The target is a TonB C-terminal domain-containing protein from Bacteroidaceae.

Target sequence: MPEFPGGMPALMEFIRKNLRHDKAEKKERVIIQIVVDKKGNATNPVVLRSTNPALDEEALRIVSLMPKWKPGRQAGKNRNVKFVFPVAFEPSVRNTN

Starting minibinder sequence: MNEKDIIVITAREFKEMLRAGEEAAKKSRDLARFFAEVKAGMLEIMEENRKNPHFAFYDDNEE

Folding the sequences together gives this model.
């Protein structure tokens, strides 16, 4: 199983720390599928589900910022493994209208 | 990338992820929600992978 450095708590915090919310007008989510390749790179990001397509580009951008993961292994070999995670947008200023 | 070269995690690895998520959920409501959504997405791709005649799913990984 591929693992983000520091595990799932660190993955959640990485997303929170790097995500820009300025285009989010309300709470929105984008569901991303990636492939953690044999070298640990987060590759092939795909939007599986989105409540607001305007946010898709930003959700995909943070994949490009990811550090190397620990690659998934099978039978003693590193493998390309699919992984799915949410990107949760929160409005940064809810009273600007 | 060729989808035949891509695998989804094993059932054992998925169960281990679920257990870790339950423990983390005791510490943070936000983390619990994050894990719940990861779980849902992984279940969807595992189910799609089972329907694909080319899927490379295995159950005996000792990770």
């Amino acid at each position: 199983m591929p693992e983000f450095p520091g595990g799932m708590p660190a993955l959640m915090e990485f997303i929170r720390k790097n995500l820009r919310h300025d285009k989010a007008e309300k709470k929105e989510r984008v569901i991303i599928q990636i492939v953690v390749d044999k070298k640990g790179n987060a590759t092939n990001p795909v939007v599986l589900r989105s409540t607001n397509p305007a946010l898709d580009e930003e959700a995909l951008r943070i994949v490009s910022l990811m550090p190397k993961w620990k690659p998934g292994r099978q039978a003693g070999k590193n493998r390309n493994v699919k992984f799915v995670f949410p990107v949760a947008f929160e409005p940064s200023v809810r009273n600007t209208n | 990338m060729n989808e035949k070269d891509i695998i989804v995690i094993t059932a054992r690895e998925f169960k281990e992820m679920l257990r870790a998520g339950e423990e983390a959920a005791k510490k943070s409501r936000d983390l619990a929600r994050f894990f719940a959504e990861v779980k849902a997405g992984m279940l969807e791709i595992m189910e799609e992978n089972r329907k694909n005649p080319h899927f490379a799913f295995y159950d005996d990984n000792e990770e």

Every structure and binding outcome here is predicted rather than measured.

## Variant 1: R33E and I45F

Introduce R33E and I45F into the binder's second helix and predicted binding declines. Originally, Arg33 lies against the like-charged target Arg29, and Ile45 rests on target Lys82 and Val84. The variant cannot be placed reliably on the target, so neither substitution can be singled out. The starting design remains the parent sequence.

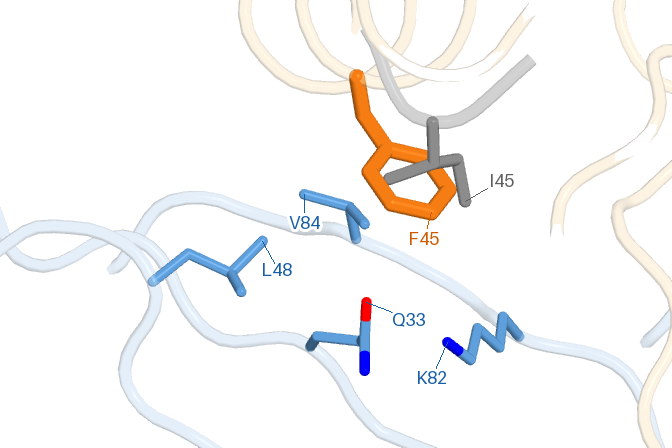
I45F near target Gln33, Leu48, Lys82 and Val84, with the old side chain gray, the new one orange and target residues blue. The close-ups each come from a single predicted structure, whose polar contacts are dashed; the text goes by what most predictions agree on, which may be fewer bonds.

## Variant 2: F34Y

The predicted effect of F34Y, in the second helix, is favorable. Phe34 contacts target Leu11, Met12, Ile15 and Pro86. The binder shifts, and Tyr34 meets target Met12, Arg16 and Ala88, hydrogen bonding to the Ala88 backbone. The added hydroxyl plausibly anchors the ring. F34Y joins the parent sequence.

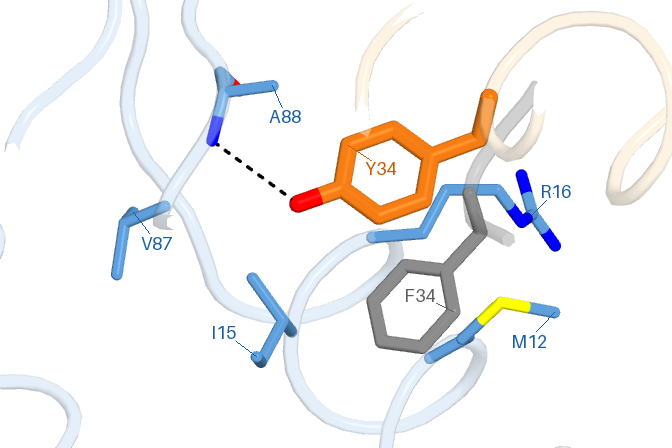
F34Y, with the old binder overlaid on the new pose, near target Met12, Ile15, Arg16 and Ala88.

## Variant 3: D30Q

Introducing D30Q into the second helix is expected to leave binding about the same. Asp30's salt bridge to target Arg16 becomes a hydrogen bond, so a neutral polar partner seems sufficient. The parent sequence keeps Asp30.

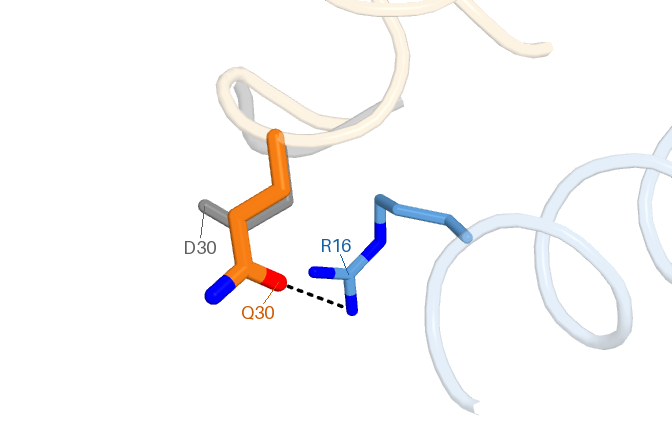
D30Q beside target Arg16.

## Variant 4: D30E

Computed binding for D30E is essentially unaltered. The longer glutamate keeps the charge but only grazes target Arg16, suggesting that the lost salt bridge contributes little. Asp30 stays.

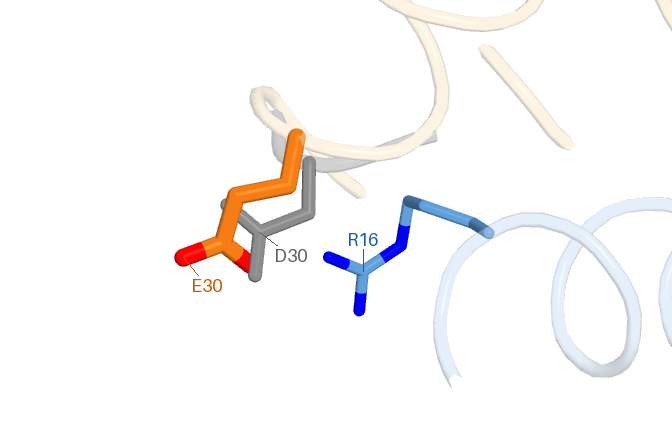
D30E beside target Arg16.

## Variant 5: R33K

Introduce R33K and modelled binding hardly shifts. Arg33, in the second helix, only brushes target Glu90, and lysine finds no lasting partner. There is apparently little to lose, and Arg33 is retained.

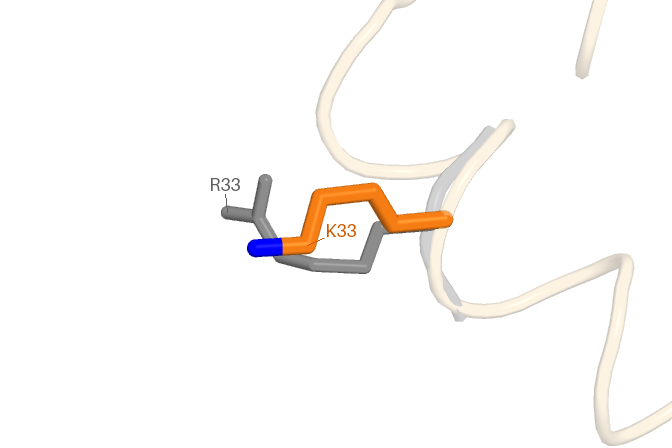
R33K, with no target residue close enough to draw.

## Variant 6: V8L

For V8L, in the binder's N-terminal loop, the predicted effect is favorable. Both side chains lie against target Lys82, and leucine may cover its hydrocarbon stem better. The contacts do not settle this, and binder His54 even loses a backbone hydrogen bond to that lysine. V8L is carried forward.

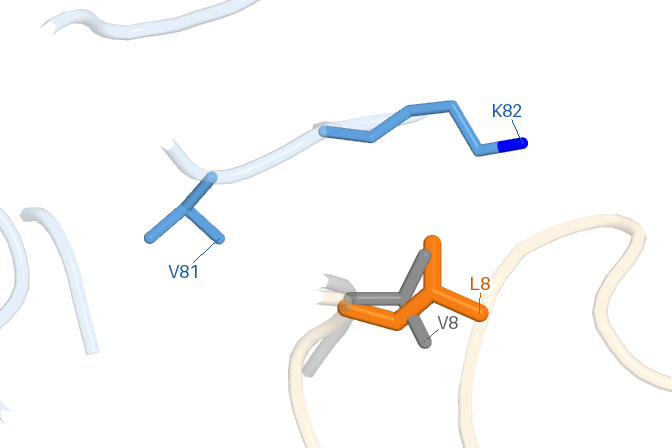
V8L beside target Val81 and Lys82.

## Variant 7: E37T and Y58K

Introducing E37T and Y58K is predicted to raise binding. In the second helix, Glu37 forms salt bridges with target Lys27 and Arg29; Thr37 instead touches target Ala88 and hydrogen bonds to Glu90. In the C-terminal loop, Tyr58 has no stable contact, while Lys58 just reaches target Gln74. Binder Tyr34 also trades target Met12 for His21 and Glu90. Neither substitution can take sole credit, and both enter the parent sequence.

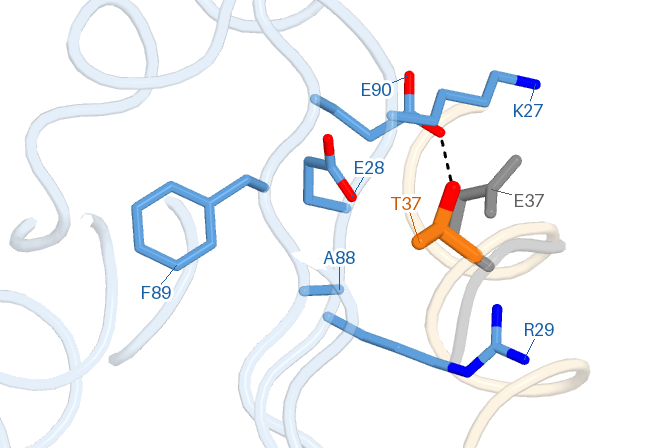
E37T among target Lys27, Arg29, Ala88 and Glu90.

## Variant 8: I7M and E44K

Computed binding for I7M with E44K is weaker. In the N-terminal loop, Met7 keeps Ile7's backbone hydrogen bonds but loses target Val81. In the second helix, Glu44's salt bridges to target Arg29 and Arg49 give way to a positive charge near Arg49. Repulsion is a plausible cause, though this pair alone cannot establish it. Neither substitution is kept.

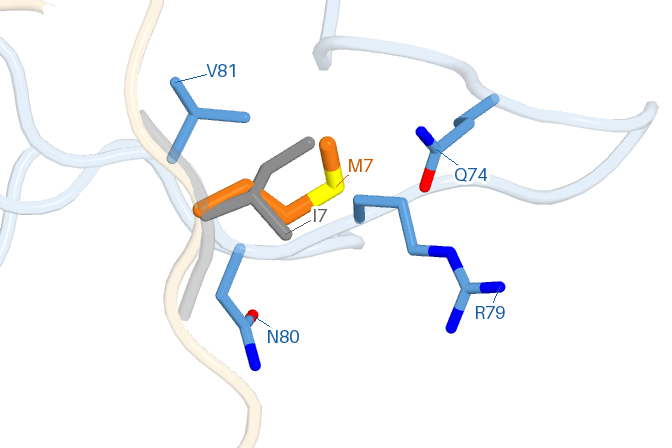
I7M among target Gln74, Arg79, Asn80 and Val81.

## Variant 9: L8Y

Introduce L8Y and predicted binding falls. Tyr8 keeps leucine's contact with target Lys82 and adds a hydrogen bond to it, while binder Tyr34 exchanges target His21 for Met12. An extra hydrogen bond need not help, and the bulky ring may fit less well. Leu8 stays.

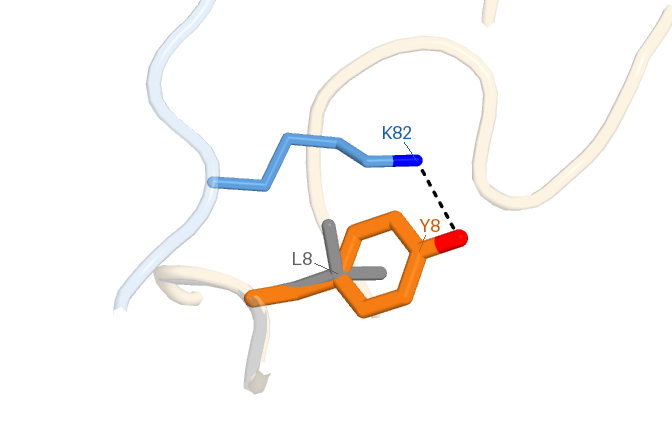
L8Y beside target Lys82.

## Variant 10: F14L

The modelled effect of F14L, in the first helix, is unfavorable. Phe14 skims target Val84, whereas leucine makes no lasting contact, and binder Met42 loses target Met8. The larger ring may help support the binder's own fold. Phe14 is retained.

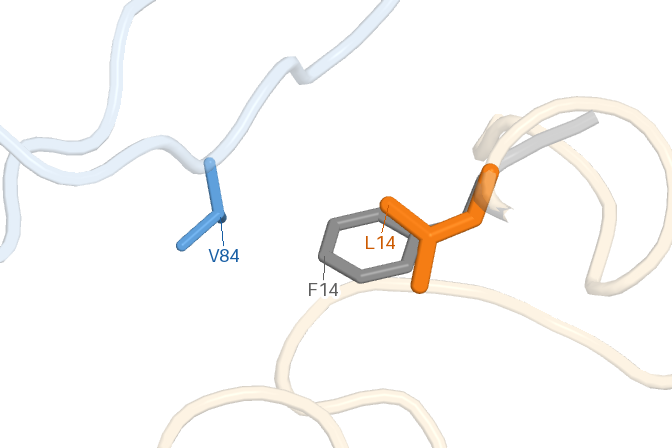
F14L near target Val84.

## Variant 11: I7R

Introducing I7R is expected to lower binding. The backbone hydrogen bonds to target Asn80 and Lys82 survive, but Ile7's contacts with target Gln74, Arg79 and Val81 disappear. A positive side chain probably suits this partly nonpolar, partly basic patch poorly. Ile7 stays.

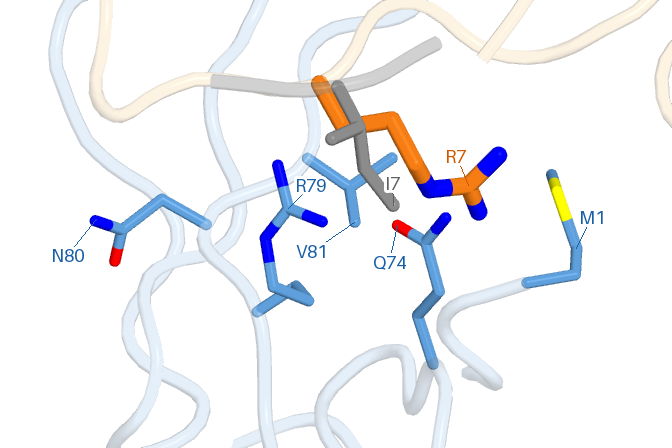
I7R near target Met1, Gln74, Arg79, Asn80 and Val81.

## Variant 12: A56G

Computed binding for A56G, in the C-terminal loop, is weaker. Ala56 rests on target Val84, which glycine scarcely reaches. Losing the methyl group and loosening the loop may outweigh a new backbone hydrogen bond between binder Ile9 and target Lys82. Ala56 is kept.

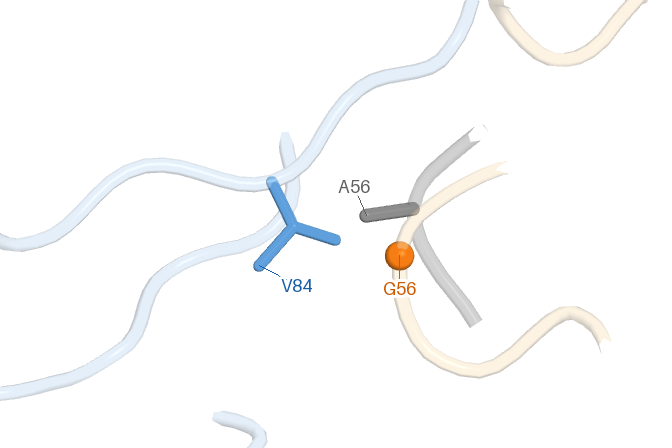
A56G beside target Val84.

## Variant 13: K58D

Introduce K58D and predicted binding drops sharply. Lysine's glancing contact with target Gln74 disappears, and binder Tyr34 loses target His21. These small changes do not explain so large a decline, although the charge reversal may matter. Lys58 stays.

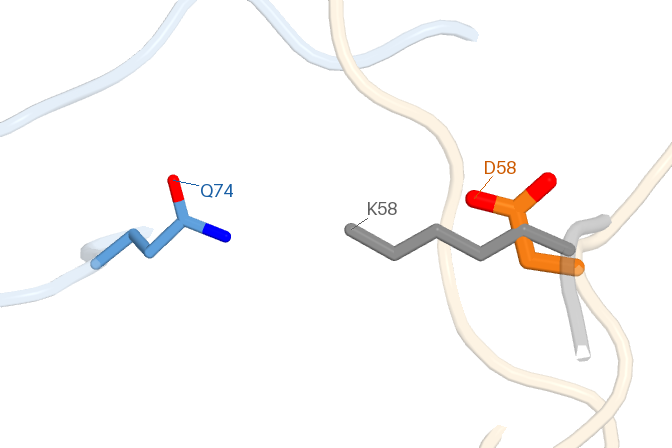
K58D near target Gln74.

## Variant 14: I7M

The predicted effect of I7M alone is roughly neutral. Methionine loses target Val81 but preserves the Gln74 and Arg79 contacts and the backbone pairing. This points to E44K as the likely liability in variant 8. The parent sequence keeps Ile7.

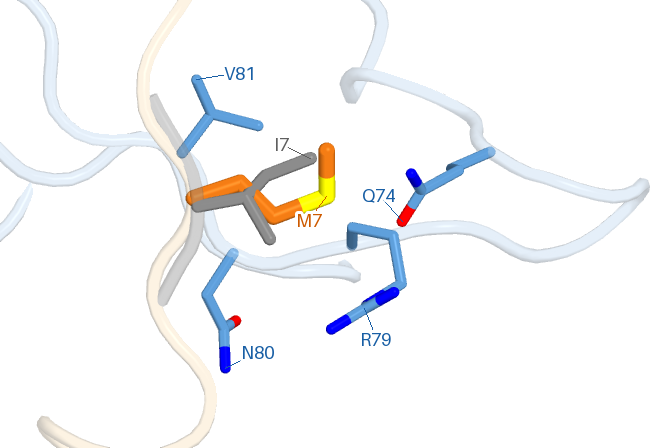
I7M beside target Gln74, Arg79, Asn80 and Val81.

## Variant 15: I9E and Y34V

Introducing I9E and Y34V is predicted to lower binding greatly. Ile9, in the N-terminal loop, lightly touches target Met1, Pro2, Val81 and Lys82; glutamate holds none of them. Val34 retains only target Glu90, losing Arg16, His21 and the Ala88 hydrogen bond. The binder shifts, and its Ile6 and Ile7 also lose contacts. Either substitution could be responsible, and neither is kept.

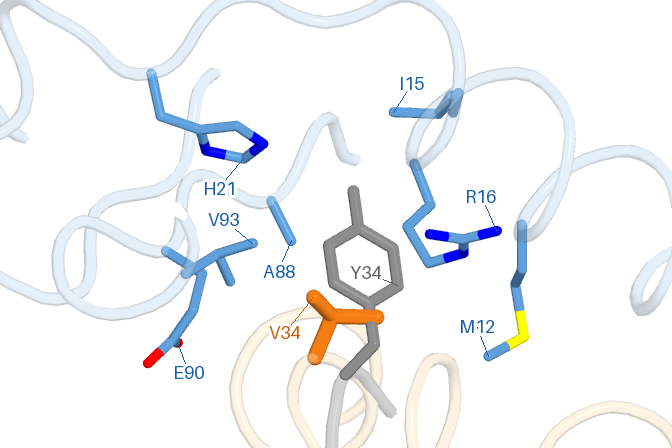
Y34V near target Arg16, His21, Ala88 and Glu90.

## Variant 16: H54D

Computed binding for H54D, in the C-terminal loop, is weaker. Both residues make a backbone hydrogen bond to target Lys82, so the contacts offer no explanation. His54 stays.

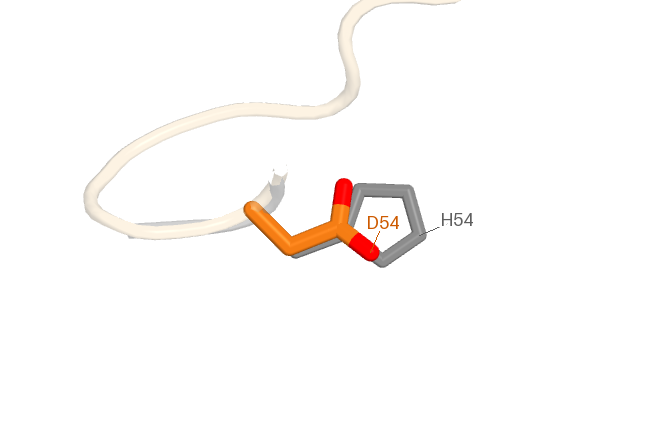
H54D, with no target residue near enough to show.

## Variant 17: Y34R

Introduce Y34R and modelled binding declines. Arg34 gains a salt bridge to target Glu13 but sits near the positive Arg16 and gives up tyrosine's contacts with His21, Ala88 and Glu90. Repulsion and the missing hydrogen bond probably outweigh the new ion pair. Tyr34 is retained.

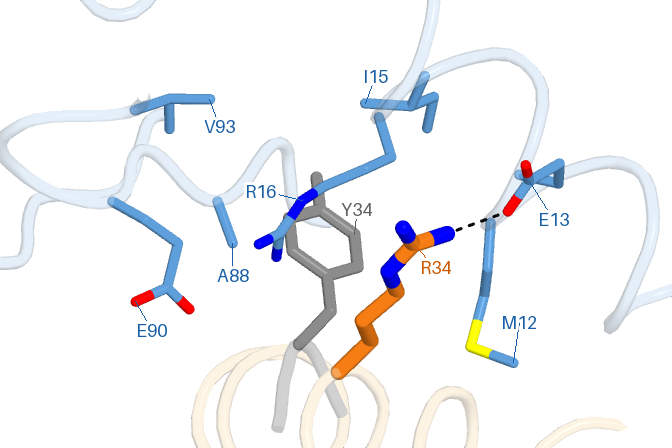
Y34R near target Glu13, Arg16, Ala88 and Glu90.

## Variant 18: K58T

The predicted effect of K58T is unfavorable. Threonine loses the faint contact with target Gln74. Since a neutral residue does worse and an acidic one far worse, positive charge may help here, although no salt bridge appears. Lys58 stays.

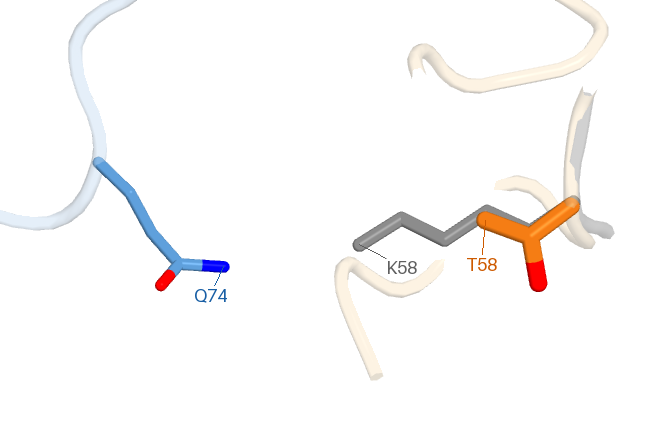
K58T near target Gln74.

## Variant 19: E13T

Introducing E13T into the binder's first helix is expected to lower binding. Both side chains contact target Met1, leaving no clear local explanation, though binder Tyr34 loses target His21. The parent sequence keeps Glu13.

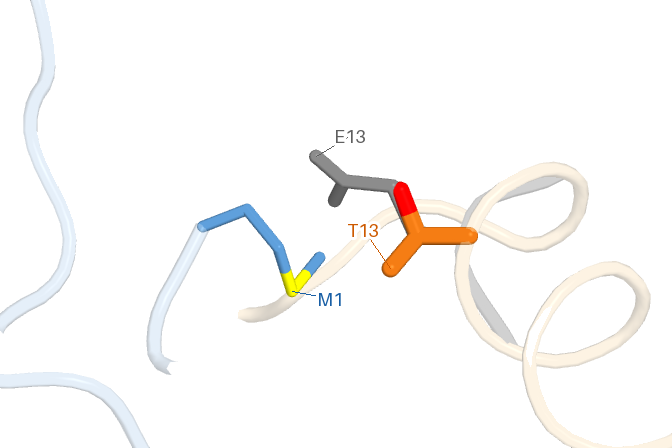
E13T beside target Met1.

## What the predictions favor

The best design carries V8L, F34Y, E37T and Y58K, and its predicted binding is far better than that of the start.

Final sequence: MNEKDIILITAREFKEMLRAGEEAAKKSRDLARYFATVKAGMLEIMEENRKNPHFAFKDDNEE

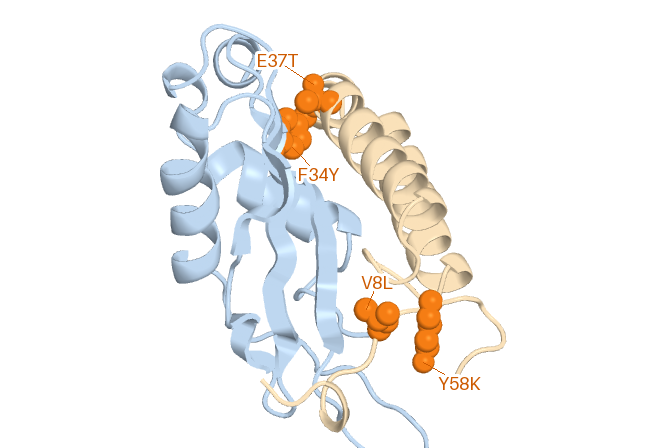
The final complex, with the target pale blue, the binder pale orange and side chains that differ from the start as orange spheres.

Along target Arg79 to Val84, the predictions favor backbone pairing supported by nonpolar side chains. On the binder, that means isoleucine or methionine at position 7, leucine rather than valine or tyrosine at 8, and alanine rather than glycine at 56.

In the binder's second helix, they favor tyrosine at 34, reaching the target's Ala88 backbone, and an acidic residue at 44, facing target Arg29 and Arg49. Thr37 offers target Glu90 a hydrogen bond, but its benefit is seen only together with Lys58. Binder Leu31, Phe35, Val38, Met42 and Ile45 supply nonpolar contacts, though none is varied alone. Positions 30 and 33 tolerate the polar replacements tried.

The predictions disfavor positive charge at binder positions 7, 34 and probably 44, and aspartate at 54 and especially 58. They also favor keeping binder Glu13, Phe14 and Lys58, whose modest contacts understate the predicted cost of replacing them.